The starting design was a 72-residue minibinder that sat with its beta strands and neighboring loops against a bacterial ribulose bisphosphate carboxylase small chain.

Target sequence: MELRTVQQGTFAFLPPLTDEQIRDQLQWILDQGYVVSVEYTDDPSPRNLFWRMWGLPMFDVKDAAAVWLEFEACRKAFPDQYIKINGYDPIRQGQAVSFVAHWPDAGR

Starting binder: GPVRVYQIVIDVKPEELDRVFERSKELVRRKGLLKRVLVIPRPAYEAVEVFFKGTATEAEEFKRELKEFLSQ

Folding the sequences together gives this model.
């Protein structure tokens, strides 16, 4: 199963997003009041459930620049892995959006 | 002390995962902590992960309360 968000700007089945597109999606997620996390894996299989968390969920972040810095740090540390960004709705206590923001060089 | 985000990992057998997930969310709601706590089920890791924003003392108190609540 490929990763797909249910909201605007979901690009899970499209070519990798540009940096500008990722930043726009990050800001939209934050504007919804969602809590962002960054995860990575070396296994692109739709059935792979083993994504590792980069750092911790980012409570109280309002500016996409802060999330971008964490995403960039993850991408720099693991350029050969897939990186996804999740938005959690704290009221519903569930994942509201999720999209793959970085494909390793073999997929670009 | 300083406010940080603490990770509490609840190791669960697969048959208990849904119960622990729902109970953990219920305690968060009862304590009015929805803006400070995320409960995330990780079935691939046979765990429920709880991310608590607060001081170390608050996190340890919540962890103790959660353990007690889940045992009921």
């Amino acid at each position: 199963m490929e990763l797909r968000t249910v909201q605007q700007g979901t690009f899970a089945f499209l070519p990798p997003l540009t940096d500008e597109q990722i930043r726009d999606q990050l800001q939209w997620i934050l504007d919804q009041g969602y809590v962002v996390s960054v995860e990575y894996t070396d296994d692109p299989s739709p059935r792979n459930l083993f994504w590792r968390m980069w750092g911790l969920p980012m409570f109280d972040v309002k500016d996409a620049a802060a999330v971008w810095l964490e995403f960039e740090a993850c991408r720099k540390a693991f350029p050969d892995q897939y990186i996804k960004i999740n938005g959690y709705d704290p009221i519903r206590q569930g994942q509201a959006v999720s999209f793959v923001a970085h494909w390793p060089d073999a997929g670009r | 002390g300083p406010v940080r985000v603490y990770q509490i990992v609840i190791d669960v057998k697969p048959e208990e995962l849904d119960r622990v997930f729902e109970r953990s969310k219920e305690l968060v709601r009862r304590k009015g902590l929805l803006k400070r706590v995320l409960v995330i089920p990780r079935p691939a890791y046979e765990a429920v992960e709880v991310f608590f924003k607060g001081t170390a003392t608050e996190a340890e108190e919540f962890k103790r309360e959660l353990k007690e609540f889940l045992s009921q």

Every structure and binding effect described here was computed rather than measured.

On the binder's second strand, L38 nestled among target V35, P57, F59, Y88 and P90, and I40 leaned on target Y88. Binder V37 and V39 made backbone hydrogen bonds to target Q93, while binder R42 formed a salt bridge with target E39. From the other strands, V5 and F51 covered a hydrophobic patch around target L56 and F59. Each candidate was built on the template, meaning the best design so far. Below, residues belong to the binder unless marked as the target's.

The first candidate carried K53N on the third strand, where lysine lay against target F59 and formed a salt bridge with target D60. Predicted affinity increased, and this became the template. Asparagine kept the aromatic contact and hydrogen-bonded to the aspartate, suggesting that a short polar group could serve here without a charge.

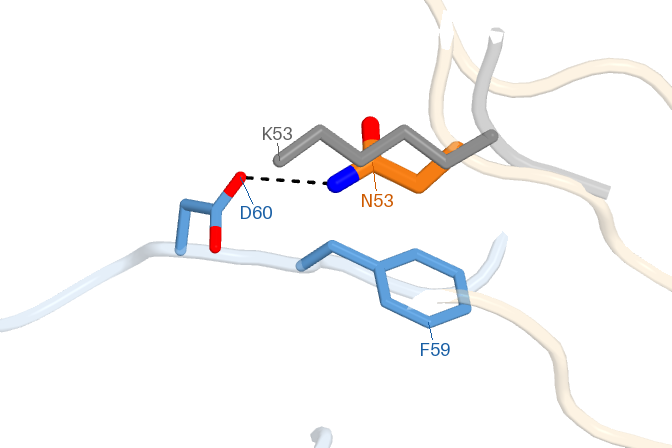
K53N beside target F59 and D60, with the old side chain gray, the new one orange and target residues blue. Dashes in these pictures mark polar contacts in a single prediction; the discussion ignores those that don't recur across predictions.

Next came two loop substitutions, L34N and Y45F. L34 had contacted target I91 and Q93, while Y45 rested on target F50 and hydrogen-bonded to the backbone of target W51. The pair was predicted to diminish binding and was dropped. No reliable placement emerged, but losing either leucine's nonpolar surface or tyrosine's hydroxyl could have been responsible.

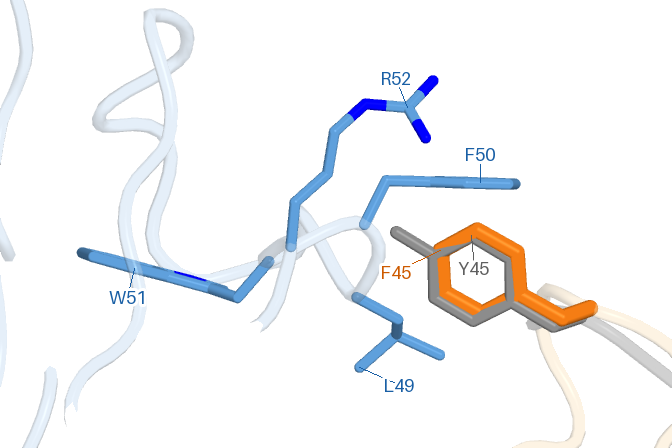
Y45F with target L49, F50, W51 and R52.

L34I, L38D and A44Y altered the same loop leucine, the leucine in the hydrophobic cluster, and a loop alanine touching target L49 and F50. Predicted affinity decreased sharply, and the template stayed. The complex could not be modelled confidently; burying aspartate's charge among nonpolar groups was a plausible cost.

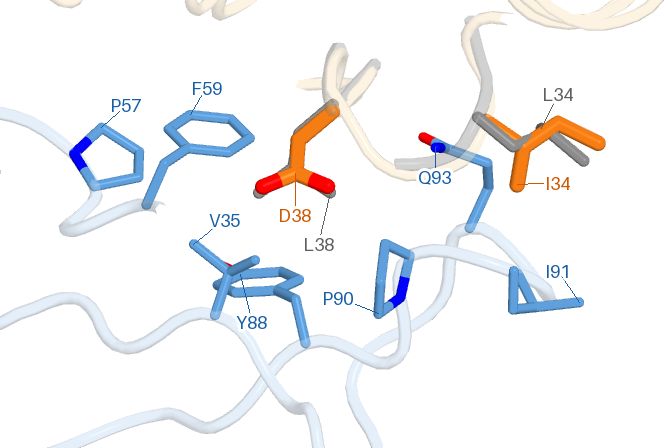
L38D and L34I laid onto the template's pose, near target V35, F59, Y88, I91 and Q93.

L38F enlarged that central leucine, while R42N replaced the arginine linking target E39 and the backbone of target W51. Together they were predicted to diminish binding greatly. The geometry was uncertain, though asparagine could not have preserved a salt bridge, and the ring may have fitted poorly.

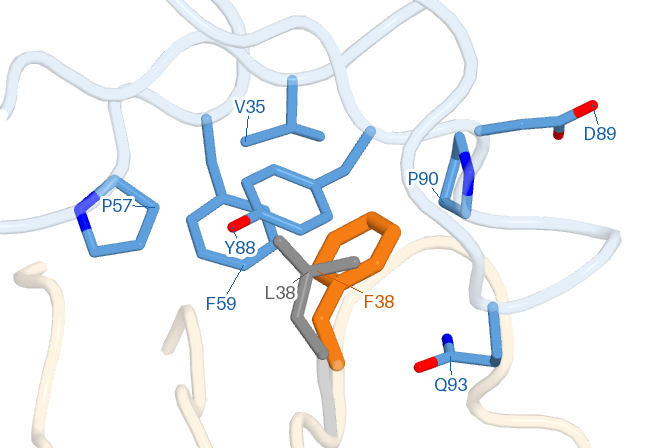
L38F laid onto the template's pose, among target V35, P57, F59 and Y88.

V37A and A44G trimmed the strand valine bonded to target Q93 and the alanine against target L49 and F50. Predicted affinity increased greatly, and both were carried forward. A37 kept its bond, which needed only backbone atoms. G44 merely grazed its neighbors and L38 lost target P90, but Y45 gained a hydrogen bond to the backbone of target F50. Glycine's flexibility may have let the loop settle, although neither substitution was tested alone.

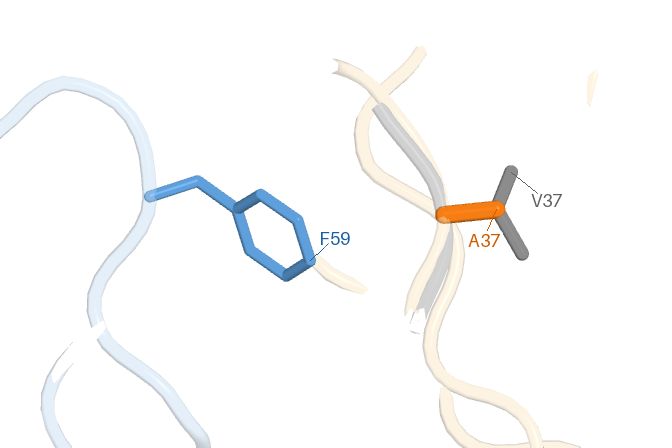
V37A near target F59.

The next candidate combined F21L, at a first-helix residue skimming target Q93, with R42N at the salt bridge and G44I beside target L49 and F50. It was predicted to diminish binding severely. With no dependable pose to inspect, the lost charge and a stiffer, bulkier loop were both possible causes.

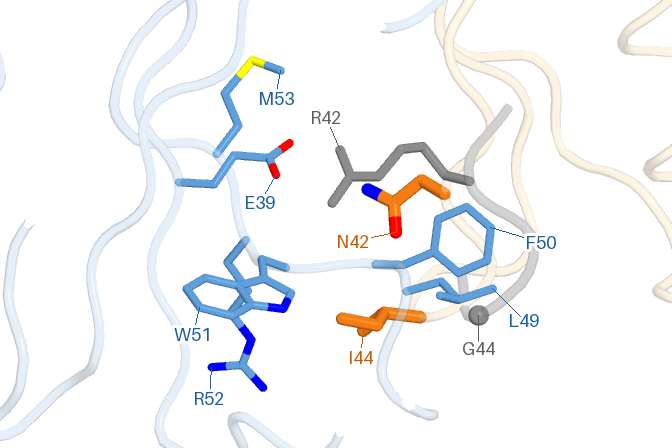
R42N and G44I with target E39, L49, F50 and W51.

G44I was then paired with N53L, replacing the asparagine that touched target F59 and D60. Predicted affinity decreased steeply, and the binder's placement was unresolved. Leucine's side chain could not hydrogen-bond to aspartate, and the branched isoleucine may have crowded the loop.

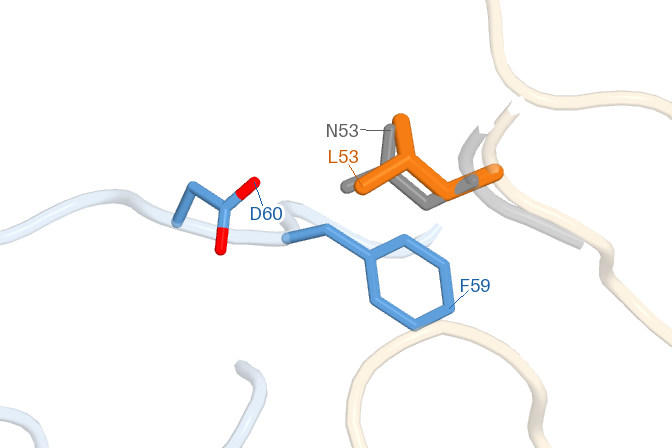
N53L beside target F59 and D60.

Y6H on the first strand, D18E on the first helix and E60A on the second helix changed residues without consistent target contacts. The trio was predicted to boost binding and entered the template. The new residues made no lasting contacts either, so the interface did not explain the gain.

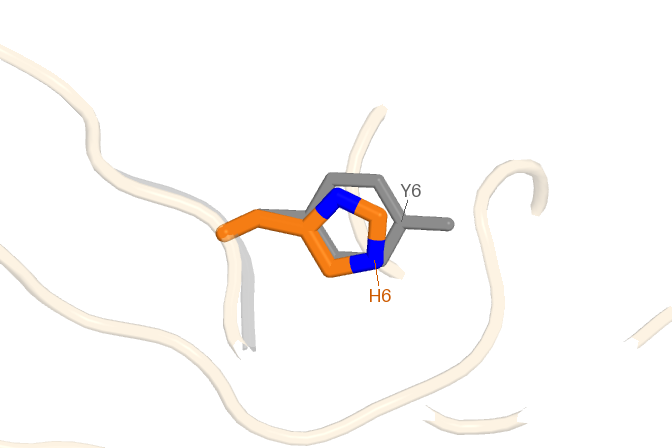
Y6H, with no target residue near enough to draw.

A37V, G44A and N53K restored the starting residues at positions facing target Q93, the target L49–F50 pair and the target F59–D60 pair, respectively. A large decrease in predicted affinity followed. The alanine's contacts, the lysine's salt bridge and the contact of L38 with target P90 all returned. However, Y45 lost its bond to the target F50 backbone, and Q7 lost a contact with target L56. The restored interactions apparently did not make up for the altered fit.

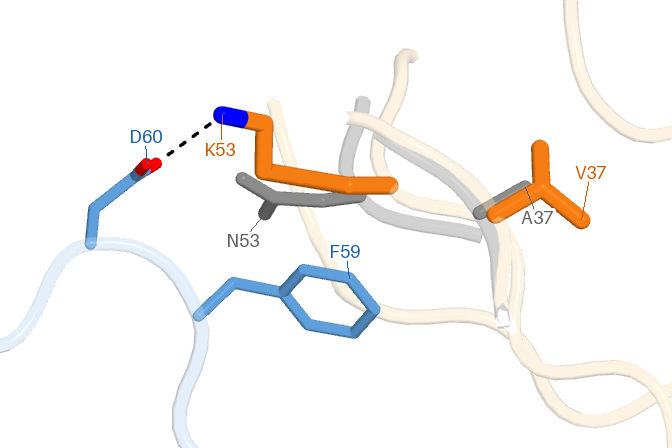
N53K and A37V with target F59 and D60.

L34E, Y45E and N53L changed the leucine against target I91 and Q93, the tyrosine bonded to target F50 and W51, and the partner of target D60. They were predicted to diminish binding substantially. No trustworthy pose was found, but each substitution removed chemistry that its site had been using.

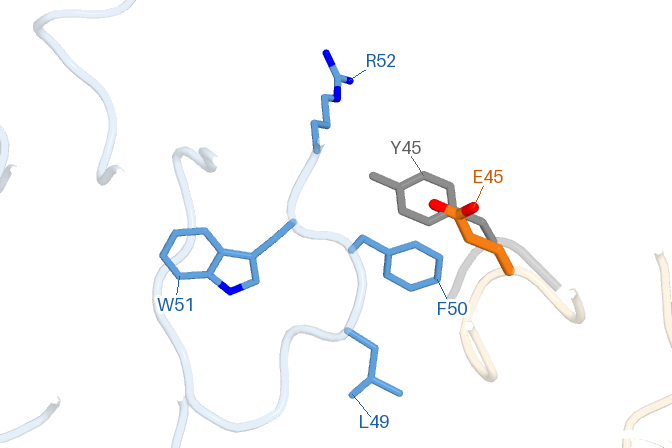
Y45E near target L49, F50, W51 and R52.

Another candidate carried V5N, R29A and R42S. V5 had rested on target L56 and F59, helical R29 had brushed target R92, and R42 had paired with target E39. Predicted affinity decreased markedly, with the arrangement left uncertain. A polar amide on the hydrophobic patch and the missing salt bridge were likely liabilities.

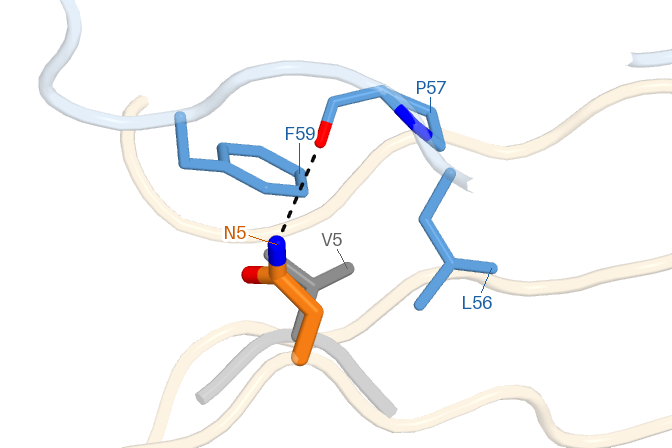
V5N beside target L56, P57 and F59.

D11P on the first strand and K31E on the first helix, both at sites lacking stable target contacts, accompanied R36K in a loop that grazed target F59. Predicted affinity increased, and all three were retained. Their contacts were essentially unchanged, leaving the reason unclear.

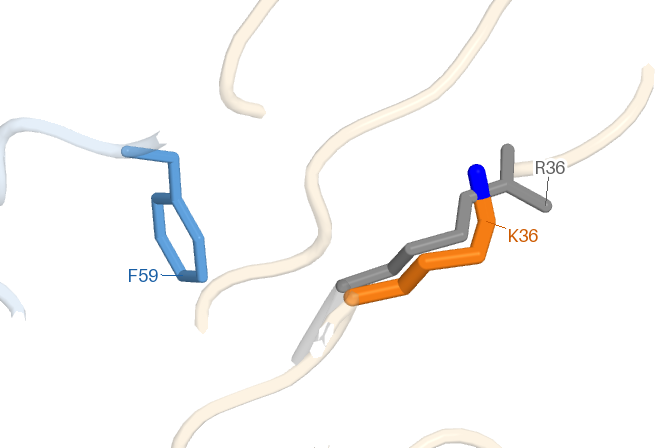
R36K near target F59.

L34V and L38Y replaced one leucine touching target I91 and Q93 and another among target V35, P57, F59 and Y88. This candidate was predicted to diminish binding. Y38 added hydrogen bonds to target S37 and Q95, and K25 and R29 gained bonds to target Q93. Yet A37 and V39 lost their backbone bonds to that glutamine, I40 left target Y88, and V34 missed target I91. The new bonds seemed to come at the price of the strand's seating.

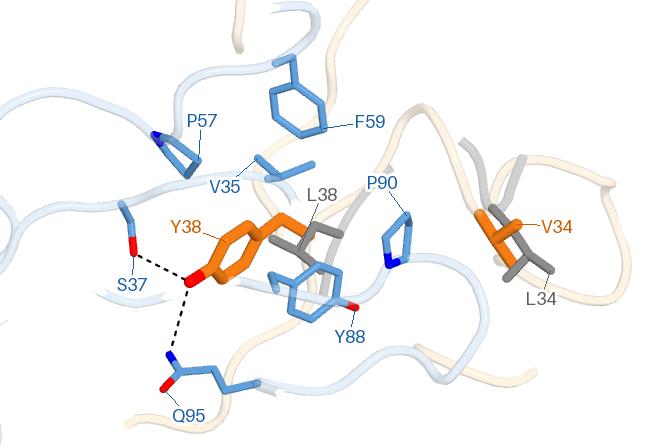
L38Y and L34V with target V35, S37, F59, Y88 and Q95.

L27F and V28L on the first helix came with E46R on the third strand. Of the old residues, only V28 reached the target, lightly touching its Q93. The combination was predicted to boost binding and became the template. L28 now pressed against target Q93, and L34 regained a backbone bond to it while losing target I91. Leucine's longer reach may have helped, though F27 and R46 could have contributed without persistent contacts.

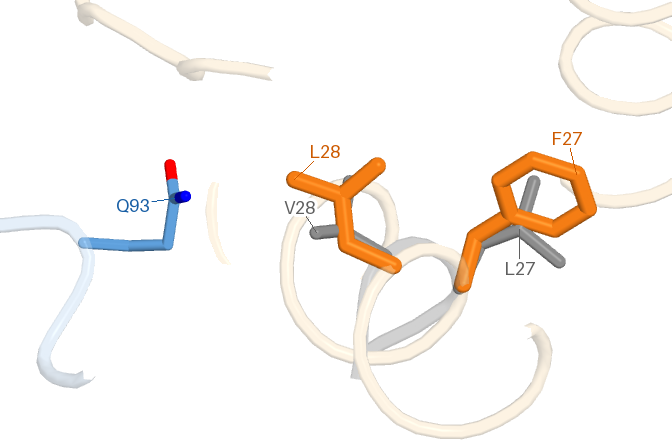
V28L and L27F with target Q93.

K36R and G44A reverted two loop residues, the first in faint contact with target F59 and the second with target L49 and F50. Predicted affinity decreased. R36 remained peripheral and A44 made fuller contact, but Y45 again lost its bond to the target F50 backbone. That recurring trade suggested that the bond was worth more than alanine's methyl group.

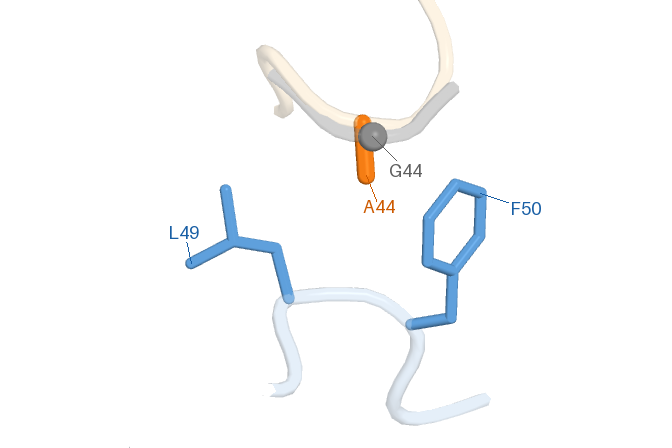
G44A beside target L49 and F50.

E18W, L38F and I40W introduced three aromatic side chains. E18 had skimmed target M1, L38 had met target V35, P57 and Y88, and I40 had shared that tyrosine. Predicted affinity decreased greatly. F38 added target F59, but W40 exchanged target Y88 for target Q95, L28 lost target Q93, and W18 found no regular partner. The strand may have had too little room for the larger rings.

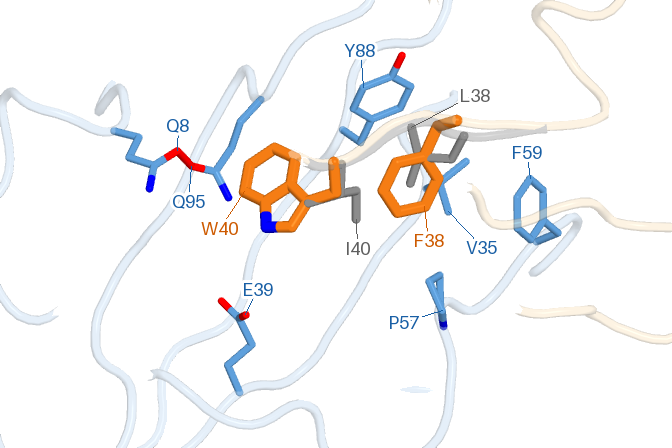
L38F and I40W among target V35, P57, F59, Y88 and Q95.

V5F and Y45M replaced the valine on target L56 and F59 and the tyrosine bonded to target F50 and W51. They were predicted to diminish binding strongly, and gave no convincing pose. Phenylalanine may have overfilled its site, while methionine lacked both tyrosine's ring and its hydroxyl.

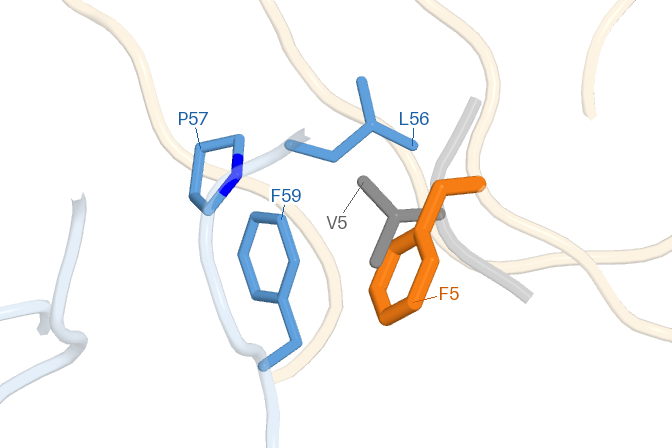
V5F with target L56, P57 and F59.

P14K changed a first-helix residue with no settled contact, and F51I changed the ring spanning target M53, L56, P57 and F59. Predicted affinity decreased. I51 reached only target P57 and F59. Although Q7 picked up target L56 and L38 gained target F59 and P90, these apparently could not replace the ring's broad coverage.

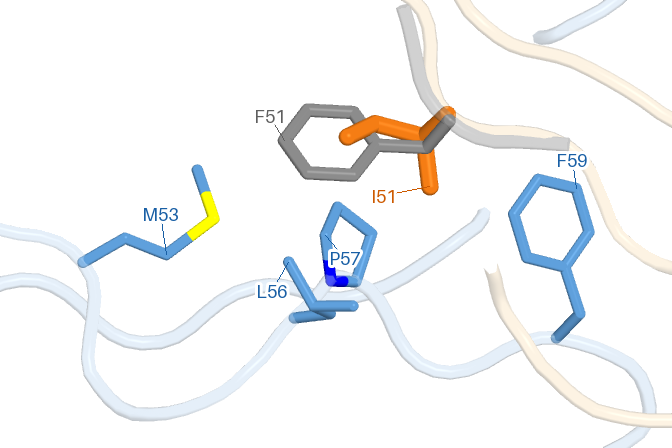
F51I beside target M53, L56, P57 and F59.

K35Y, L38F and I40R altered the loop lysine against target I91 and both strand residues against target Y88. The set was predicted to diminish binding considerably, so the template stood. Its placement was too uncertain to interpret, though extra bulk and charge at the hydrophobic center could have interfered.

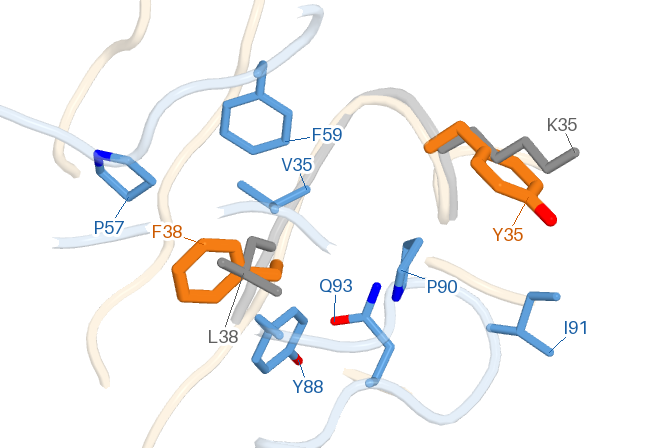
L38F and K35Y with target V35, P57, F59, Y88 and I91.

The best design overall was therefore the template formed by adding L27F, V28L and E46R. It also carried Y6H, D11P, D18E, K31E, R36K, V37A, A44G, K53N and E60A. Its predicted affinity had increased greatly over the start, and its interface was modelled with confidence.

Final binder: GPVRVHQIVIPVKPEELERVFERSKEFLRREGLLKKALVIPRPGYRAVEVFFNGTATEAAEFKRELKEFLSQ

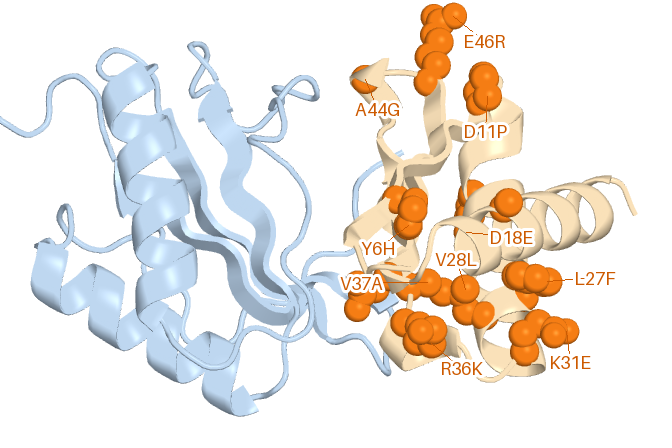
The final complex, with the target pale blue, the binder pale orange and side chains differing from the start shown as orange spheres.

For this target, the predictions favored a hydrophobic center with closely matched side chains: aliphatic L38 and I40 at target Y88, compact V5 at target L56 and F59, and aromatic F51 across the same patch. They also favored surrounding target Q93 with backbone bonds from L34, A37 and V39 and contacts from K25 and L28. Around this center, the preferred design had K35 against target I91, positive R42 at target E39, a small amide at position 53 for target D60, and glycine at 44 beside a tyrosine bonded to the backbone of target F50 and W51.

The predictions disfavored candidates with charges or large rings at 38 and 40, a side chain added back at 44, or replacements of V5, L34, R42, Y45 or F51. Because only K53N was tested alone, most of these preferences remained inferences from combined substitutions.